Researcher: The target is a YrzI family small protein: MNAHTFFMTVRELRICQKNYFRNRDQESLKQSKHFEEMIDMEIKRVENEFRKRGLDLYSYKYKK

The starting binder is an antibody Fv: VH: QVQLQQSGPELVRPGVSVKISCKGSGYTFTGFNMHWVKQSHAESLEWIGVIKPSNGKANYNQKFKDKATMTVDISSSTAYLELARLTSEDSAIYYCARSLMNYPSMSYWGQGTLVTVSS VL: DIVMTQTPKFLLVSAGDKVTITCKASQSIDGYLTWYQQKPGQSPKLLIYYTMFRLAGVPDRFTGSGYGTDFTFTISTVQAEDLAVYFCQQGKNLPLTFGGGTKVEIK

How does it sit?

Modeller: Every structure and binding outcome here is computed, not measured. H: and L: mark heavy- and light-chain residues, numbered sequentially along each chain; target residues have no prefix.

The site is helical. In CDR-H3, H:Arg98, H:Leu100, H:Ser107 and H:Tyr108 surround Glu27, while H:Met101 lies against Cys16, Asn19 and Ser28. H:Tyr103 and L:Tyr49 hydrogen-bond to Glu12, and CDR-L2 covers Met8, Lys30, Gln31, His34 and Phe35.

Researcher: H:Tyr103Arg replaces a Glu12 partner, and L:Tyr32Glu changes a CDR-L1 residue without steady contact. Do you estimate that they strengthen, weaken or preserve binding?

Modeller: Preserve it, by this estimate, so the start remains the running best. H:Arg103 forms a salt bridge with Glu12, perhaps offset by repulsion from nearby Arg11. L:Glu32 finds no lasting partner.

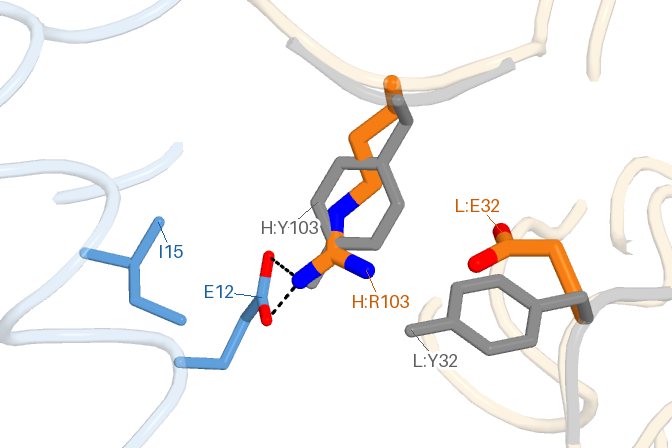
H:Tyr103Arg and L:Tyr32Glu with Glu12 and Ile15, showing old side chains in gray, new in orange and target residues in blue. Here and below, any dashes link polar atoms that lie close in one sampled model; the discussion ignores those that don't recur across predictions.

Researcher: H:Asn102 grazes Asn19 and Arg22. L:Ala56 nestles against Lys30, Gln31 and His34, with a backbone hydrogen bond to Gln31. Weaker or stronger with H:Asn102Tyr and L:Ala56Thr?

Modeller: Far weaker, as predicted, with no reliable pose. Branched threonine may crowd the alanine's niche, though the added tyrosine could also be responsible.

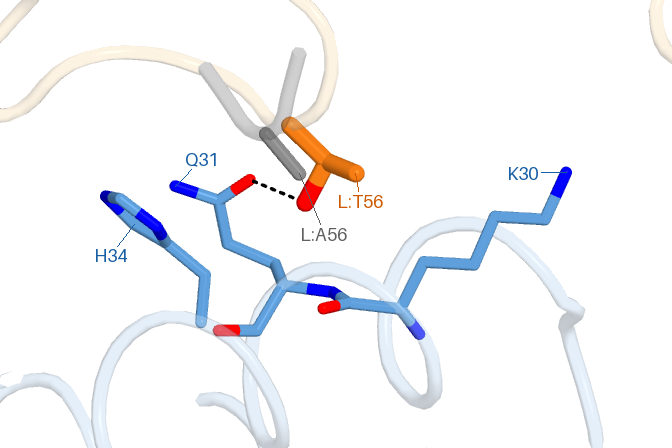
L:Ala56Thr with Lys30, Gln31 and His34.

Researcher: H:Leu100 rests against Glu27, and H:Ser107 hydrogen-bonds to it. Is the mutant with H:Leu100Val and H:Ser107Ala a downgrade from the running best?

Modeller: Yes, a predicted downgrade. Its placement is uncertain, but a shorter side chain and a missing hydroxyl plausibly loosen the hold on Glu27.

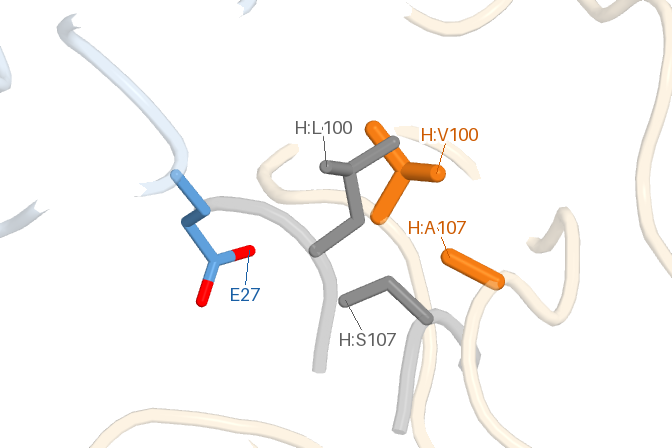
H:Leu100Val and H:Ser107Ala with Glu27.

Researcher: H:Tyr103Gln and L:Tyr49His replace both tyrosines bonded to Glu12, the latter a framework residue also touching Gln31. What is your best estimate for binding?

Modeller: Greatly weakened, by this estimate, and no convincing pose emerges. Both replacements can hydrogen-bond, but may lack the reach.

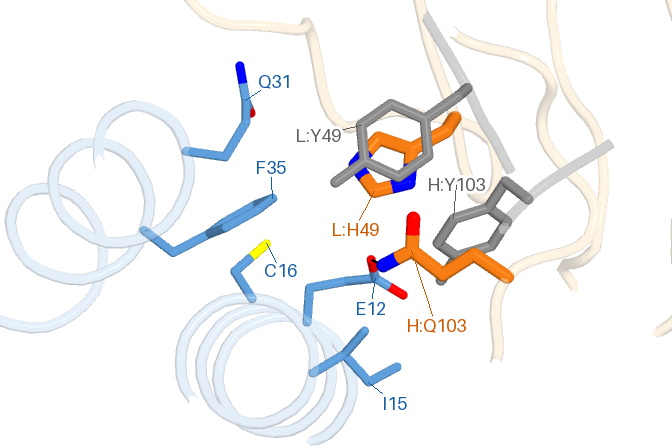
L:Tyr49His and H:Tyr103Gln with Glu12, Ile15 and Gln31.

Researcher: H:Tyr103Ser shortens a Glu12 partner, and L:Ala56Pro alters the residue whose backbone bonds to Gln31. Weaker or stronger?

Modeller: Far weaker in the prediction, with no dependable contacts to read. Serine may fall short of Glu12, and proline has no backbone NH to donate; either could matter.

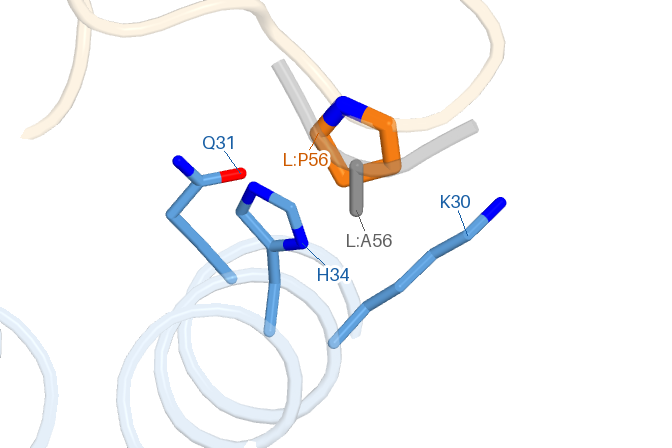
L:Ala56Pro with Lys30, Gln31 and His34.

Researcher: H:Gly31, in CDR-H1, has no steady contact, while H:Leu100 touches Glu27. Are H:Gly31Thr and H:Leu100Phe a downgrade?

Modeller: No, a predicted upgrade, and both enter the running best. H:Thr31 meets Asn23, and the H:Phe100 ring spans Glu27 and Gln31. Broader packing probably helps, though the credit cannot be divided.

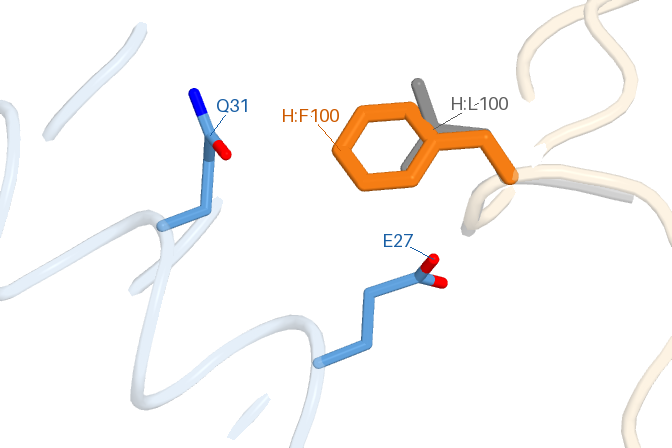
H:Leu100Phe with Glu27 and Gln31.

Researcher: H:Thr31Ile changes that Asn23 contact, and H:Tyr103Arg revisits the Glu12 partner. Would they strengthen, weaken or preserve binding?

Modeller: Preserve it, by this estimate, so neither is kept. H:Ile31 still touches Asn23, and H:Arg103 makes a salt bridge with Glu12, apparently standing in for the tyrosine's hydrogen bond.

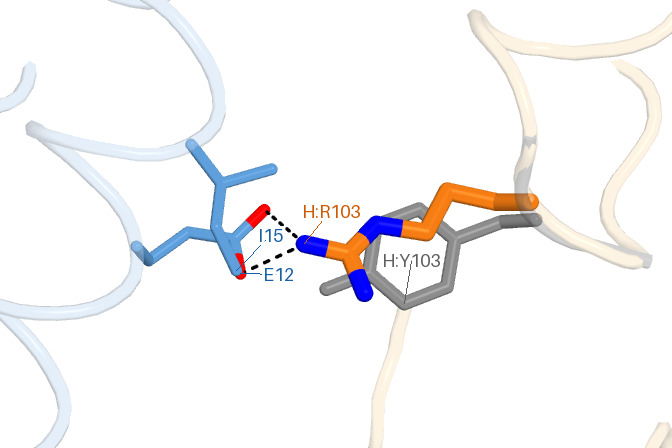
H:Tyr103Arg with Glu12 and Ile15.

Researcher: H:Phe32 leans on Asp25, and H:Ser107 bonds to Glu27. Weaker or stronger with H:Phe32Trp and H:Ser107Phe?

Modeller: Far weaker, as modelled, and the pose is unresolved. Both edits add bulk and one removes a hydroxyl, so crowding or a lost bond could explain it.

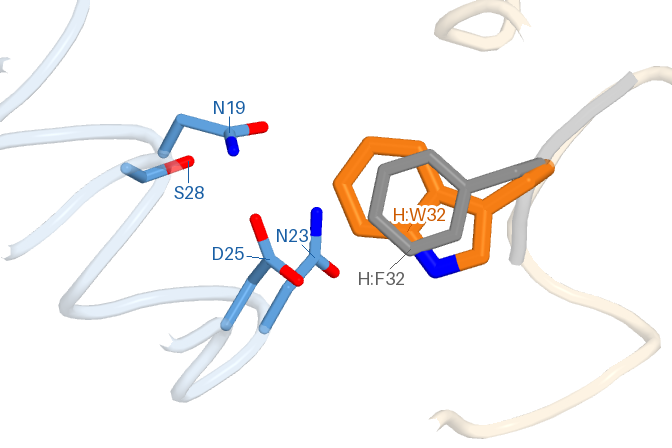
H:Phe32Trp laid onto the earlier design's pose, with Asn19, Asn23, Asp25 and Ser28.

Researcher: H:Phe32Tyr adds a hydroxyl beside Asp25, and H:Met101Leu replaces a residue now touching Ile15, Cys16 and Asn19. Is that a downgrade?

Modeller: Yes, a computed downgrade. H:Tyr32 hydrogen-bonds to Asp25, but H:Leu101 retains only Asn19, and H:Thr31 leaves Asn23. Branched leucine may fit this surface less well than long, flexible methionine, though its effect is not isolated.

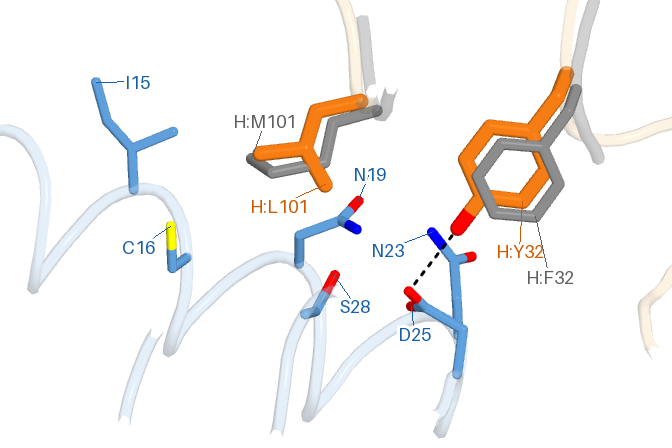
H:Met101Leu and H:Phe32Tyr with Ile15, Cys16, Asn19 and Asp25.

Researcher: H:Phe100 covers Glu27 and Gln31; L:Phe53 sits among Met8, Glu12 and Phe35. What do you estimate H:Phe100Tyr and L:Phe53Leu do to binding?

Modeller: Weaken it greatly, by this estimate, leaving no trustworthy pose. Leucine may underfill the nonpolar patch at Met8 and Phe35, or the new hydroxyl may fit poorly.

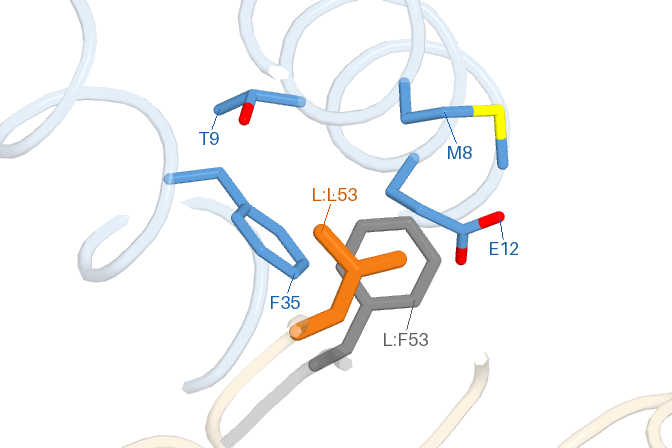
L:Phe53Leu with Met8, Thr9, Glu12 and Phe35.

Researcher: H:Phe32Arg replaces the ring on Asp25, and H:Phe100Leu reverts the ring on Glu27 and Gln31. Should we consider this a downgrade?

Modeller: Yes, the prediction says so. H:Arg32 gains a salt bridge with Asp25, and H:Met101 a backbone hydrogen bond to Glu27. However, H:Leu100 misses Gln31, H:Thr31 loses Asn23 and H:Tyr108 loses Glu27. The lost packing seems to outweigh the polar gains.

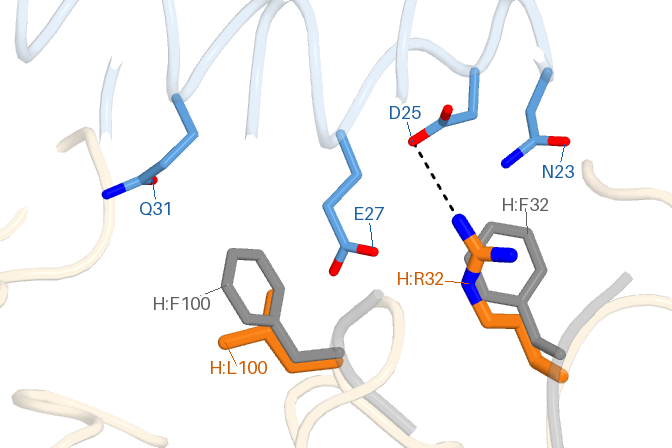
H:Phe32Arg and H:Phe100Leu with Asn23, Asp25, Glu27 and Gln31.

Researcher: L:Tyr49 bonds to Glu12, and L:Leu55 just brushes Gln31. Weaker or stronger with L:Tyr49Asp and L:Leu55Val?

Modeller: Far weaker is the prediction, without a settled pose. I suspect aspartate, which swaps a hydrogen-bond donor for negative charge near Glu12, but valine may contribute.

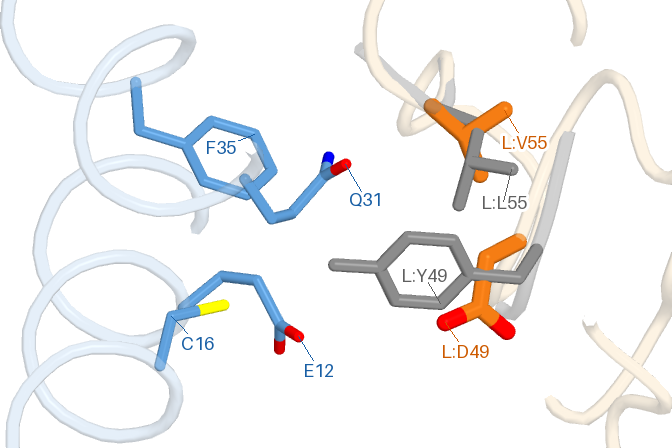
L:Tyr49Asp and L:Leu55Val laid onto the earlier design's pose, with Glu12, Cys16, Gln31 and Phe35.

Researcher: H:Ser107Ala removes the hydroxyl bonded to Glu27, and L:Gly31Asp changes a CDR-L1 residue with no regular partner. Your estimate: is binding strengthened, weakened or preserved?

Modeller: Greatly weakened, by this estimate, with the placement in doubt. This alanine again accompanies a decline, suggesting the hydroxyl matters, although aspartate could add its own penalty.

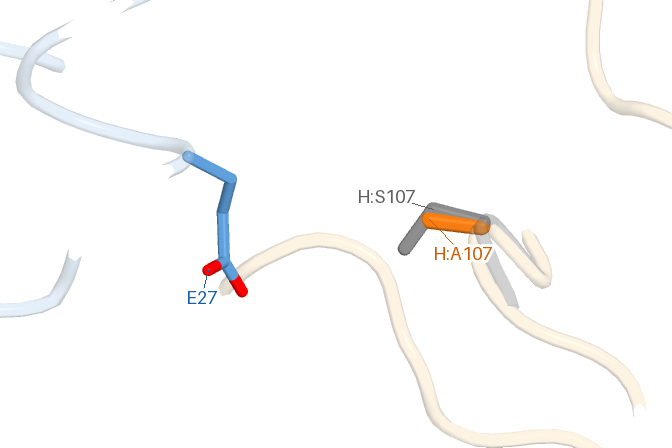
H:Ser107Ala with Glu27.

Researcher: H:Phe32Asn removes the ring against Asp25, and L:Gly31Leu enlarges that unengaged glycine. Weaker or stronger?

Modeller: Stronger, as modelled, and both join the running best. H:Asn32 only skims Asp25, and L:Leu31 hardly reaches Met8, so the contacts do not explain the gain.

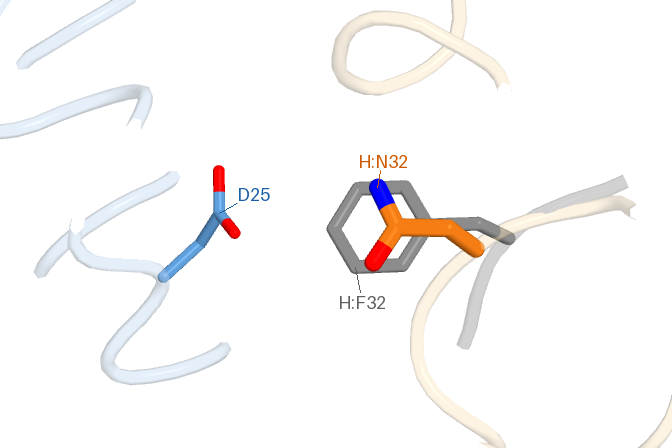
H:Phe32Asn with Asp25.

Researcher: H:Thr31Gly and H:Asn32Phe revert the residues touching Asn23 and skimming Asp25. Is this mutant a downgrade?

Modeller: Yes, a predicted downgrade. H:Phe32 rests on Asp25 again, but H:Gly31 loses Asn23, and H:Met101 loses Ile15 and Ser28. The threonine and asparagine together may help CDR-H3 settle.

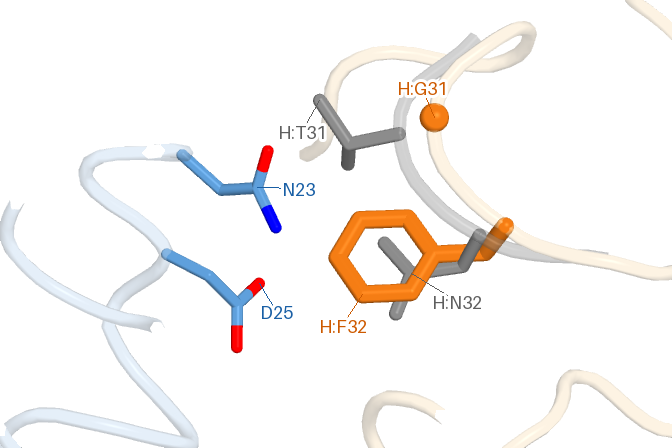
H:Asn32Phe and H:Thr31Gly with Asn23 and Asp25.

Researcher: H:Thr31Ile changes the Asn23 contact, and H:Tyr103Met replaces a ring bonded to Glu12. How do you estimate binding responds?

Modeller: It weakens greatly, by this estimate. H:Ile31 keeps Asn23, but H:Met103 makes no lasting contact, L:Tyr49 loses its Glu12 bond, and H:Met101 loses Ile15 and Ser28. Isoleucine was tolerated alongside H:Arg103, so the likelier cause is that methionine offers Glu12 no side-chain donor.

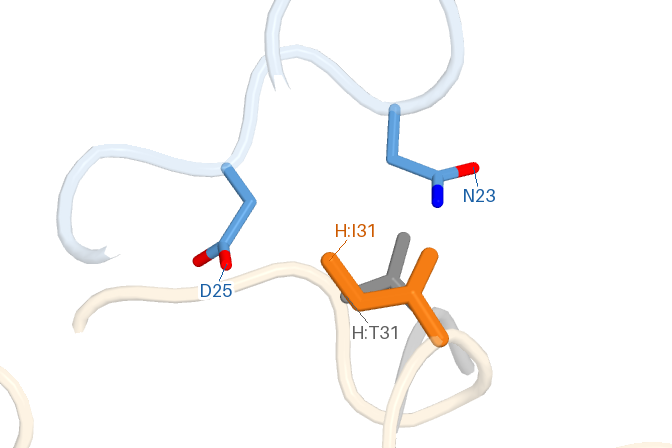
H:Thr31Ile with Asn23 and Asp25.

Researcher: H:Ser107 bonds to Glu27, and L:Phe53 contacts Met8, Glu12 and Phe35. Weaker or stronger with H:Ser107Thr and L:Phe53Arg?

Modeller: Far weaker, as computed, with no clear pose. Charged arginine probably suits Met8 and Phe35 poorly. Threonine retains a hydroxyl, but its methyl might crowd the site.

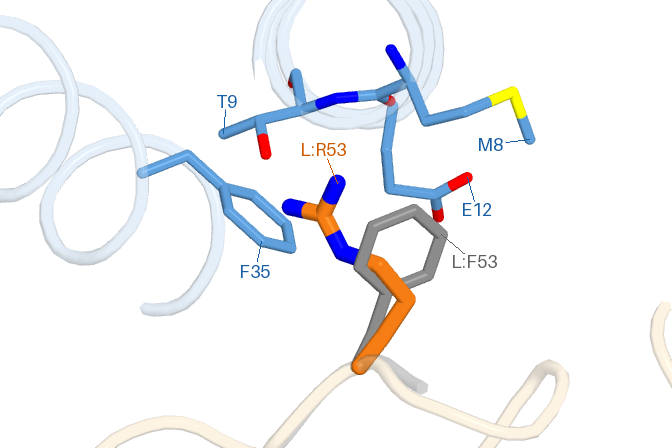
L:Phe53Arg laid onto the earlier design's pose, with Met8, Thr9, Glu12 and Phe35.

Researcher: H:Arg98 forms salt bridges with Asp25 and Glu27, while H:Ser99 grazes Glu27. Are H:Arg98Lys and H:Ser99Ala a downgrade?

Modeller: No, a predicted upgrade, and both are kept. H:Lys98 bridges only to Glu27, and H:Ala99 remains marginal there. Those contacts leave the improvement unexplained.

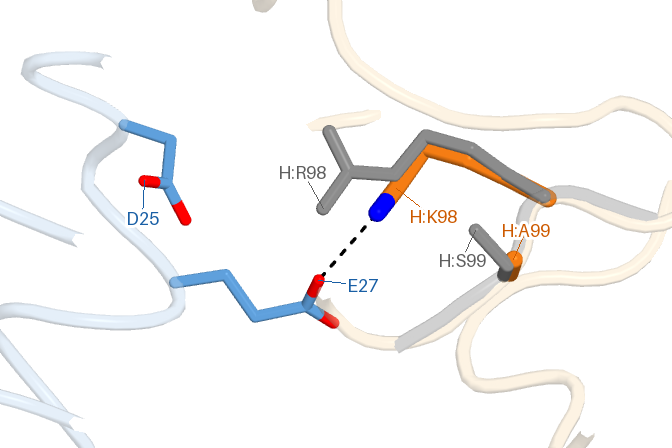
H:Arg98Lys and H:Ser99Ala with Asp25 and Glu27.

Researcher: Which design is best overall?

Modeller: This one: VH: QVQLQQSGPELVRPGVSVKISCKGSGYTFTTNNMHWVKQSHAESLEWIGVIKPSNGKANYNQKFKDKATMTVDISSSTAYLELARLTSEDSAIYYCAKAFMNYPSMSYWGQGTLVTVSS VL: DIVMTQTPKFLLVSAGDKVTITCKASQSIDLYLTWYQQKPGQSPKLLIYYTMFRLAGVPDRFTGSGYGTDFTFTISTVQAEDLAVYFCQQGKNLPLTFGGGTKVEIK

It carries H:Gly31Thr, H:Phe32Asn, H:Arg98Lys, H:Ser99Ala, H:Leu100Phe and L:Gly31Leu. Its predicted binding is far better than the start's, and its interface is modelled with confidence.

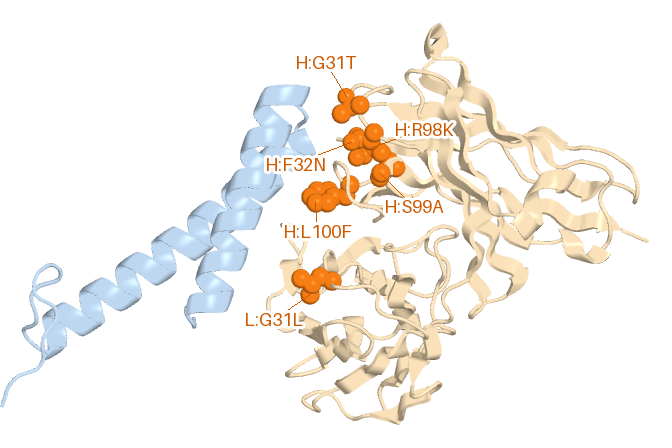
The whole final complex, with the target pale blue, the binder pale orange and side chains that differ from the start as orange spheres.

Researcher: What does this target want from a binder?

Modeller: The predictions favor hydrogen-bond donors or positive charge at its glutamates: L:Tyr49 and either H:Tyr103 or H:Arg103 for Glu12, and H:Lys98 and small H:Ser107 for Glu27, with H:Tyr108 alongside. For packing, they favor aromatic H:Phe100 across Glu27 and Gln31, flexible H:Met101 at Ile15 and Cys16, aromatic L:Phe53 at Met8 and Phe35, and H:Thr31 on Asn23 beside a modest H:Asn32. L:Arg54 and compact L:Ala56 supply backbone bonds to Gln31.

They disfavor shortening or removing the donors to Glu12, and replacing H:Ser107, L:Phe53 or L:Ala56. Adding bonds to Asp25 brings no predicted gain where packing is lost too. Since the edits come in pairs, each single-position preference remains an inference.